Designing a minibinder against a bacterial four-helix bundle protein

The site on this protein poses a problem of mixed chemistry. Its helices display acidic and basic side chains among amides, aromatic rings and small hydrophobic groups, so a binder must match both charge and shape. The binding effects described here, like the structures, are computed predictions and have not been measured.

Target sequence: MGKFQDLKVWQRAKNLAVYIYRITGKGEFSKDYSLKDQIRKAAVSIPSNIAEGNDLSTNKQAVNYFYIARGSSAEVLTQAIISLEINYIGQDVYDHIENECSAISGMLNRLIGVRSKKITG

Starting binder: SDEARIRAEAEALADEIAILSGPEVDENVFRLSRLQRMLRKGEGDVADILRQLREVYERVAAKRAEREAQ

Here is the predicted structure of the unmutated complex.
Amino acid sequence: MGKFQDLKVWQRAKNLAVYIYRITGKGEFSKDYSLKDQIRKAAVSIPSNIAEGNDLSTNKQAVNYFYIARGSSAEVLTQAIISLEINYIGQDVYDHIENECSAISGMLNRLIGVRSKKITG
Amino acid sequence: SDEARIRAEAEALADEIAILSGPEVDENVFRLSRLQRMLRKGEGDVADILRQLREVYERVAAKRAEREAQ
Repeated sequence: MGKFQDLKVWQRAKNLAVYIYRITGKGEFSKDYSLKDQIRKAAVSIPSNIAEGNDLSTNKQAVNYFYIARGSSAEVLTQAIISLEINYIGQDVYDHIENECSAISGMLNRLIGVRSKKITG
Repeated sequence: SDEARIRAEAEALADEIAILSGPEVDENVFRLSRLQRMLRKGEGDVADILRQLREVYERVAAKRAEREAQ
């Protein structure tokens, strides 16, 4: 089992979290401490739970961590939708976040599928 | 089919560009995101999307090389 840093899903989730920090540190978004904190926490949770599930867990535990990561991806998307509708971010930024959340969730679904087949009784 | 093969190539290239670009998001990455959405939704001509992804790849690779040089 390789290091979690070699996983493409982890790399994309980490890049997304960094991007979320950068965009929420600017403009009107930076002044809304509540939403900024929520989306940053959700974004960091994605790669954190991927790493935990990949390197430190049995197949059953890995699946649980990957489900948590997928849930956090949905949280980020929800908060990005809100951010777009209150004009904290533009359409370009939203489209990028949406695309990354979709890609990450798809990759997690594949990992969940593979690991779930290895769980016995 | 040729369409299925081209789609698979486009999807693989798009994923590679996303990793290559890193956390920095610029107009090239916004274009990538739009093209990936088109692939995901089955919109547009897949051969044209692949052509555009190759353009995006070259621009992202060039920008990365510039950043690493200075």

Each step alters the parent sequence, meaning the best binder so far, and is compared with it.

Problem: Glu16, in the binder's first helix, has no steady target contact. Is E16R predicted to weaken or strengthen the grip?

Solution: Neither; it is essentially unchanged, and the parent sequence stays. Arg16 also finds no lasting partner, which probably explains why reversing the charge matters little.

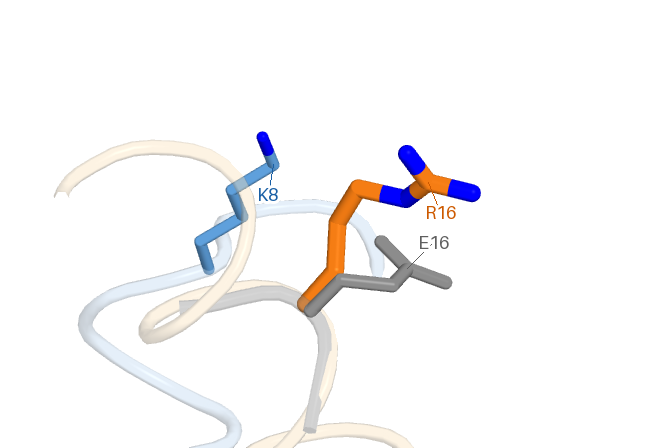
E16R near target Lys8, with the old side chain gray, the new one orange and target residues blue. Only one of the repeated predictions is pictured each time, with dashes for its possible hydrogen bonds; only those that persist from model to model count as bonds in the text.

Problem: Binder Ile19, in the first helix, rests against target Arg12, while loop residue Glu24 forms a salt bridge with target Arg22. Determine whether predicted binding rises after I19Y and E24L.

Solution: No, it falls. Tyr19 only grazes target Gln11, and Leu24 cannot pair with the charge of target Arg22. Either lost interaction could be responsible.

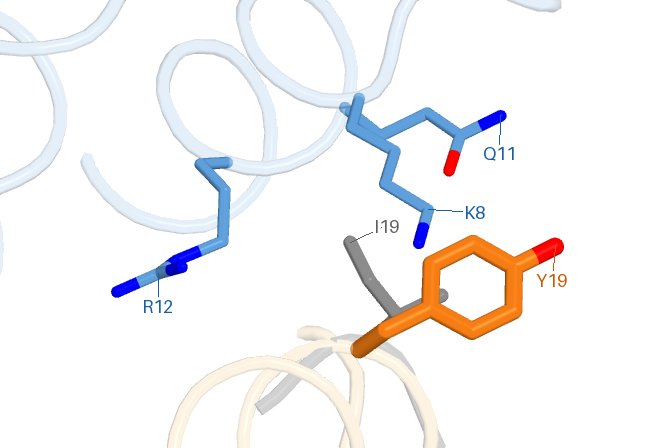
I19Y beside target Lys8, Gln11 and Arg12.

Problem: Gln36, in the binder's second helix, lies against target Asn99 and hydrogen-bonds to it. Statement: Q36E would impair recognition of the target. True?

Solution: Not true; predicted recognition improves greatly, and Q36E enters the parent sequence. Glu36 keeps the hydrogen bond and adds a salt bridge to target Arg12, which apparently outweighs repulsion from nearby target Glu100. Binder Ile19 shifts from target Arg12 toward Lys8.

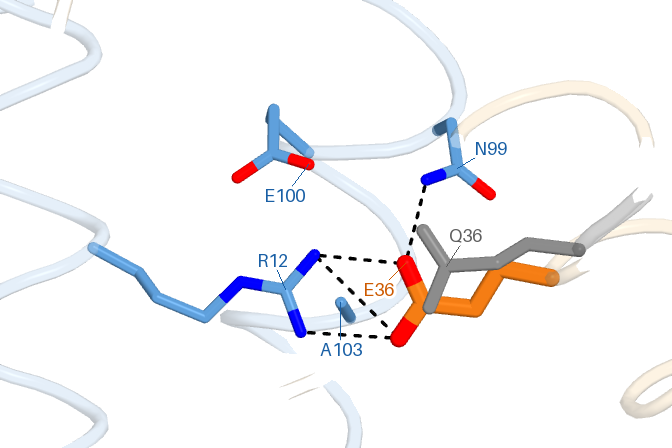
Q36E among target Arg12, Asn99 and Glu100.

Problem: In the binder's second helix, Ser33 hydrogen-bonds to target His96, and Glu36 links target Arg12 and Asn99. Do S33T and E36Y together strengthen or weaken the modelled complex?

Solution: They weaken it greatly, leaving no reliable binding arrangement. Tyrosine cannot supply the salt bridge and threonine adds a methyl group, but their effects cannot be separated.

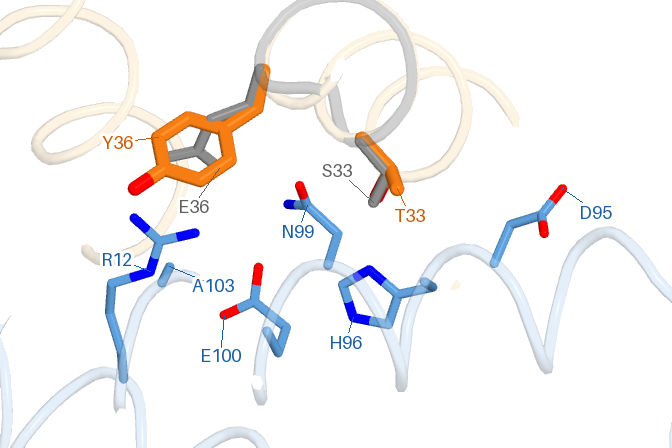
E36Y and S33T laid onto the parent's pose, near target Arg12, His96 and Asn99.

Problem: Val25, in the binder's loop, sits against target Tyr19. Does V25R leave predicted binding intact?

Solution: No, it impairs binding severely, and the binder's placement becomes uncertain. A long, charged side chain probably fits poorly where compact valine meets the aromatic ring.

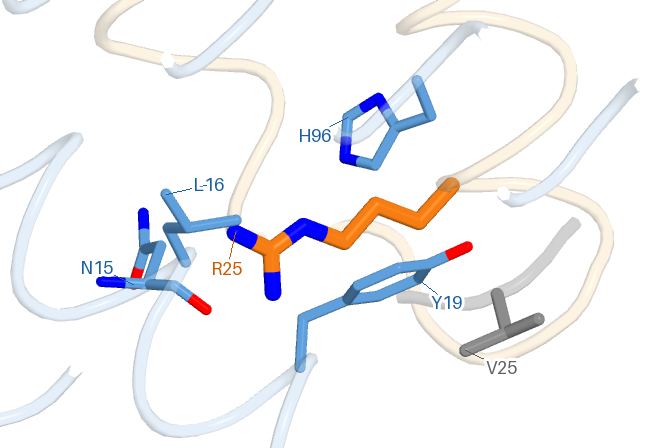
V25R laid onto the parent's pose, near target Tyr19 and His96.

Problem: Binder Ile19 now contacts target Lys8 and Gln11. Arg40, in the second helix, pairs with target Glu98 and hydrogen-bonds to target Asn99 and Ser102. What happens to affinity when I19L and R40L are introduced?

Solution: Predicted affinity falls sharply, with no dependable docking. Leucine cannot make the polar bonds of Arg40, and the altered branching at position 19 may also matter.

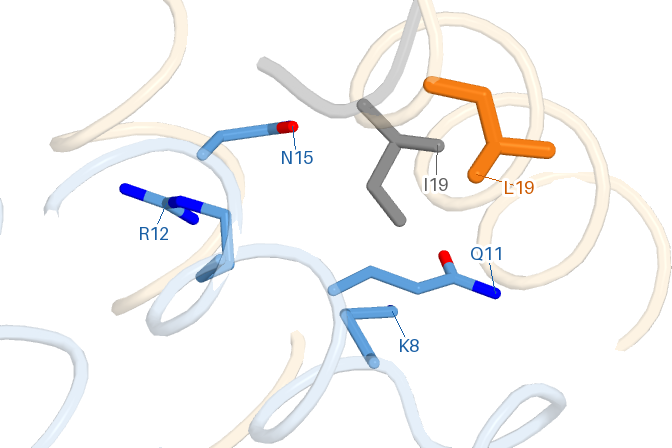
I19L beside target Lys8, Gln11 and Arg12.

Problem: Arg37, in the binder's second helix, only brushes target Asn99, while Arg40 engages target Glu98, Asn99 and Ser102. Would R37S with R40L weaken or strengthen the grip?

Solution: The pair weakens the predicted grip. Ser37 remains marginal, and Leu40 scarcely reaches target Ser102. Losing the bonds of Arg40 is a plausible cause, though not an isolated one, and a new salt bridge from binder Arg34 to target Asp92 does not compensate.

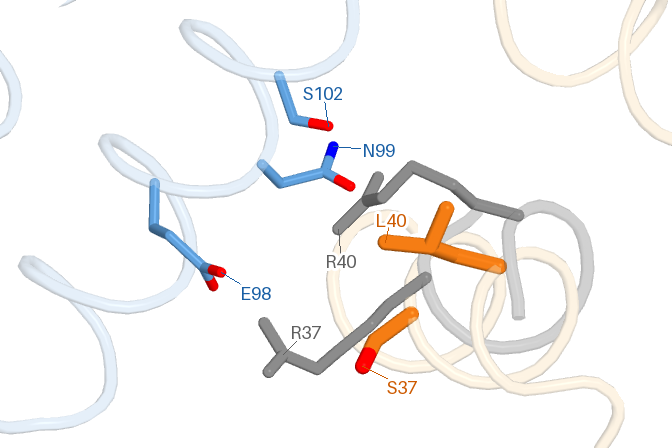
R40L and R37S facing target Glu98, Asn99 and Ser102.

Problem: Binder Glu36 bonds with target Arg12 and Asn99, close to target Glu100. Determine whether binding rises after E36D.

Solution: No, predicted binding falls steeply, and no convincing complex forms. Aspartate keeps the charge but is one methylene shorter, so it probably cannot reach the same partners.

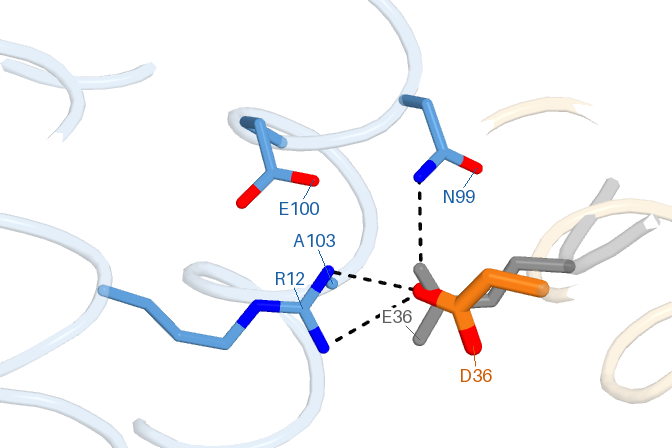
E36D among target Arg12, Asn99 and Glu100.

Problem: Binder Val25 leans on target Tyr19. Statement: V25W would impair recognition. True?

Solution: True, recognition is predicted to suffer. Trp25 touches target Tyr19, Asp92 and His96, but binder Phe30 loses its packing against that histidine and Ser33 loses its hydrogen bond to it. The large ring appears to gain contact at its neighbors' expense.

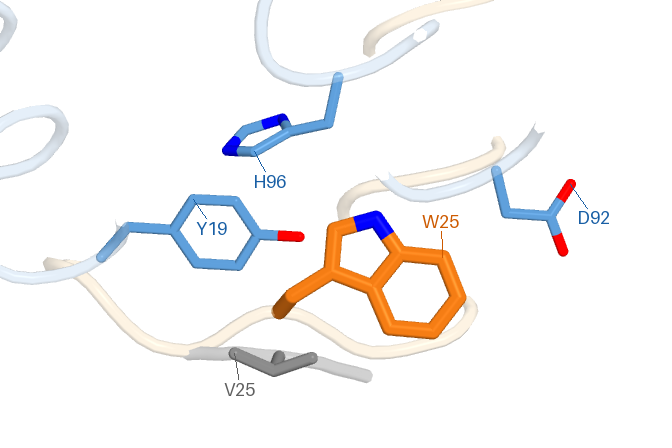
V25W beside target Tyr19, Asp92 and His96.

Problem: Binder Ile19 meets target Lys8 and Gln11, and Val25 meets target Tyr19. Do I19N and V25M strengthen or weaken the complex?

Solution: They weaken the modelled complex greatly, and its geometry is unresolved. Asparagine gives up hydrophobic surface, while methionine is longer and more flexible than valine; either may be at fault.

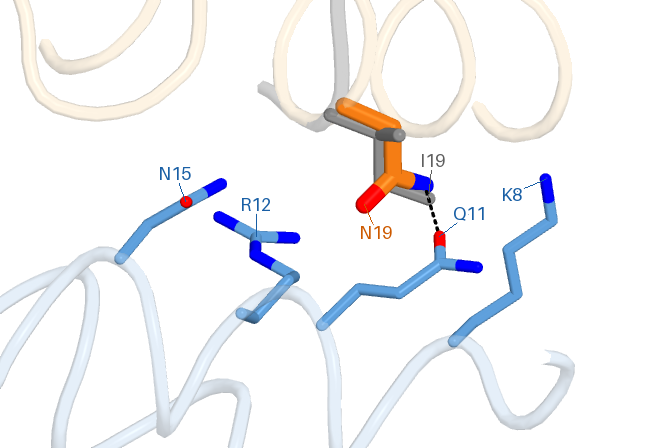
I19N near target Lys8, Gln11 and Arg12.

Problem: Gly22, in the binder's loop, makes only glancing contact with target Asn15. Does G22Q leave binding intact?

Solution: No, predicted binding is badly impaired, with no trustworthy placement. So light a contact does not explain this. The loop may need backbone angles that favor glycine, or may lack room for a side chain.

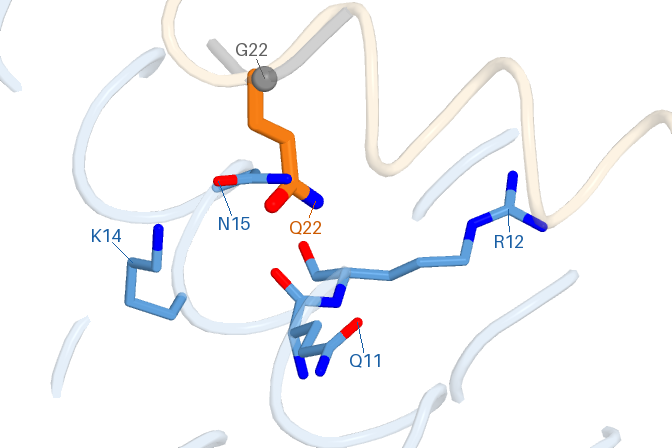
G22Q laid onto the parent's pose, near target Gln11, Lys14 and Asn15.

Problem: Pro23, in the binder's loop, nestles against target Asn15, Val18 and Arg22. Phe30, in the second helix, covers target Asp92, Val93 and His96. What happens to affinity with P23Y and F30D?

Solution: Predicted affinity drops sharply, and the binder finds no settled position. Tyrosine removes proline's backbone constraint, while aspartate replaces an aromatic ring with negative charge near target Asp92. Both may contribute.

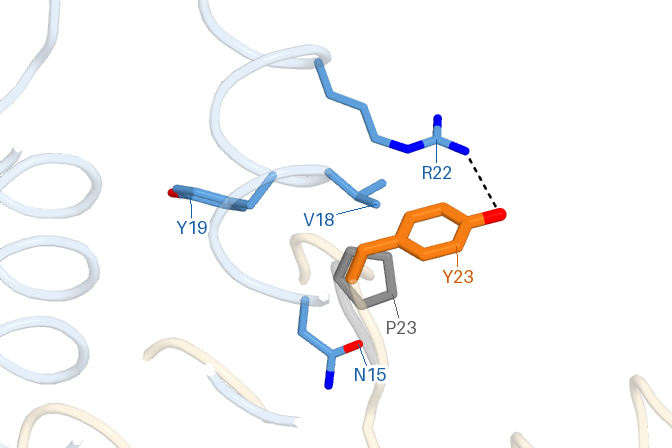
P23Y beside target Asn15, Val18, Tyr19 and Arg22.

Problem: Binder Ile19 lies along target Lys8 and Gln11, while Ser33 hydrogen-bonds to target His96 and touches target Asn99. Would I19R with S33I weaken or strengthen the grip?

Solution: The predicted grip is far weaker, and the docking is uncertain. Arginine would bring positive charge near target Lys8, and isoleucine replaces a small hydroxyl-bearing side chain with hydrocarbon bulk. Neither can be singled out.

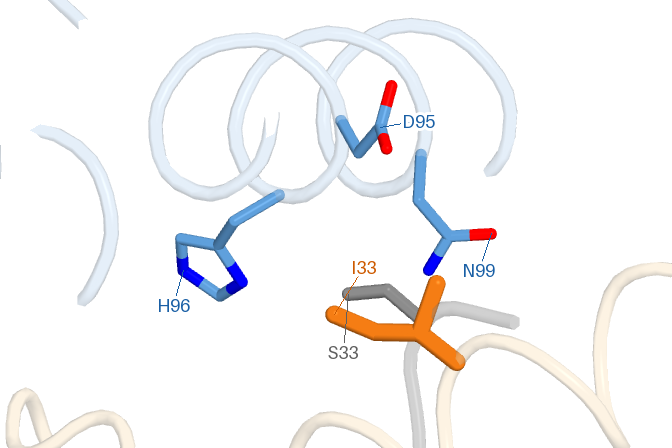
S33I facing target Asp95, His96 and Asn99.

Problem: Glu11, in the binder's first helix, has no persistent target contact, and Val29, in the second, just skims target His96. Determine whether binding rises after E11Y and V29S.

Solution: Yes, predicted binding rises, and both substitutions join the parent sequence. Tyr11 has no steady partner and Ser29 still only skims the histidine, so the contacts neither explain the gain nor show which substitution provides it.

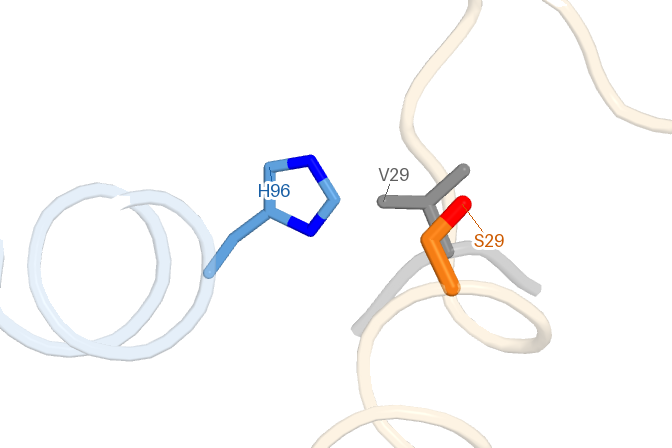
V29S near target His96.

Problem: Binder Pro23 contacts target Asn15, Val18 and Arg22. Binder Arg37 now pairs with target Glu98 and hydrogen-bonds to the backbone of target Asp95. Statement: P23Q with R37N would impair recognition. True?

Solution: True, predicted recognition is greatly impaired. Gln23 still touches target Val18, and its backbone hydrogen-bonds to target Arg22, but Asn37 hardly reaches target Glu98 or Asn99. A looser loop and the lost salt bridge are both possible causes.

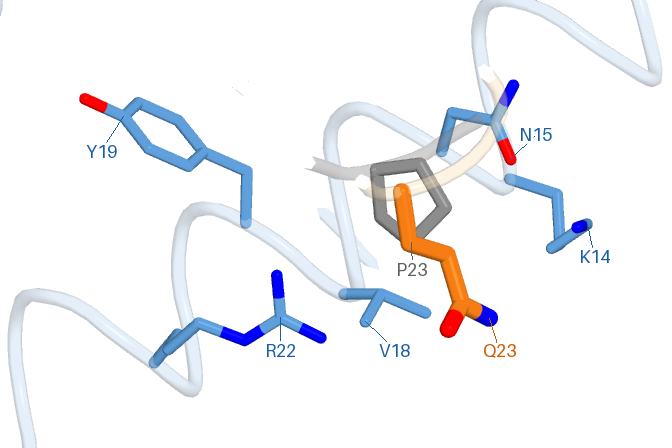
P23Q beside target Asn15, Val18 and Arg22.

Problem: Binder Val25 now rests against both target Tyr19 and His96. Does V25I strengthen or weaken the complex?

Solution: It weakens the modelled complex. Ile25 keeps the same partners, so the contacts give no explanation. Since every larger residue tried here fares worse, even one extra carbon may crowd the site.

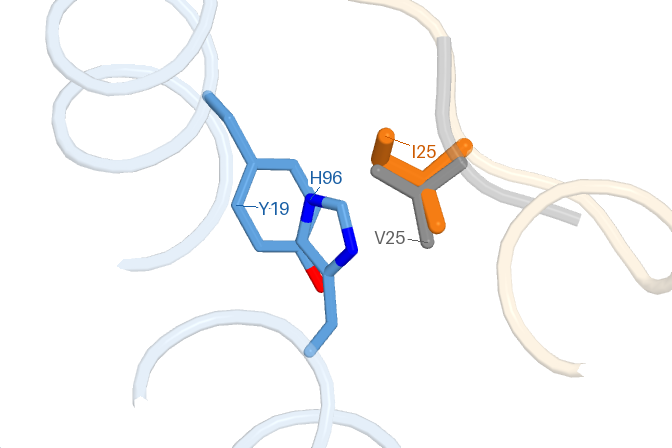
V25I beside target Tyr19 and His96.

Problem: Binder Pro23 fits against target Asn15, Val18 and Arg22. Does P23Q on its own leave binding intact?

Solution: No, predicted binding deteriorates greatly, and no credible arrangement emerges. This substitution is therefore damaging even without R37N. Proline's ring probably provides both close packing and a loop shape that glutamine cannot hold.

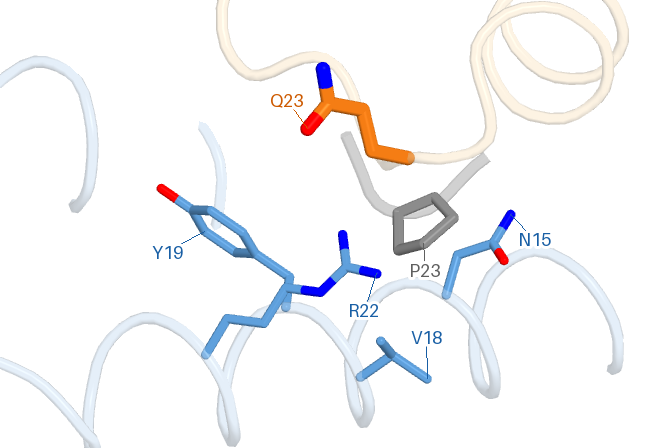
P23Q laid onto the parent's pose, near target Asn15, Val18 and Arg22.

The best design overall carries E11Y, V29S and Q36E. It is predicted to bind far better than the starting binder, with a confidently modelled interface.

Final binder: SDEARIRAEAYALADEIAILSGPEVDENSFRLSRLERMLRKGEGDVADILRQLREVYERVAAKRAEREAQ

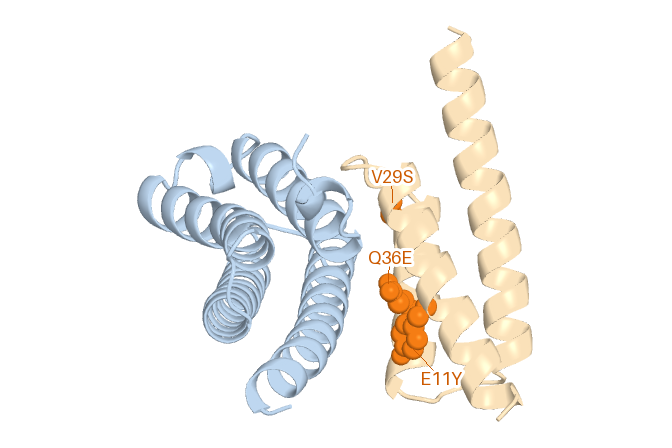
The final complex, with the target pale blue, the binder pale orange and side chains that differ from the start shown as orange spheres.

The predictions favor glutamate at binder position 36, with the charge and length to join target Arg12 and Asn99. In the loop they favor Gly22, Pro23 against target Asn15, Val18 and Arg22, and compact Val25 against target Tyr19 and His96. Tyr11 and Ser29 are favored as a pair, for reasons that remain unclear.

Other interface positions change only in combination, so their support is weaker. The models favor hydrophobic Ile19 against target Lys8 and Gln11, aromatic Phe30 against target Asp92 and His96, small Ser33 beside target Asn99, and long, basic Arg37 and Arg40 reaching target Glu98, Asn99 and Ser102. Binder Asp15, never varied, also pairs with target Arg12. The predictions argue against shortening the acid at position 36, enlarging position 25, and replacing the loop's glycine or proline.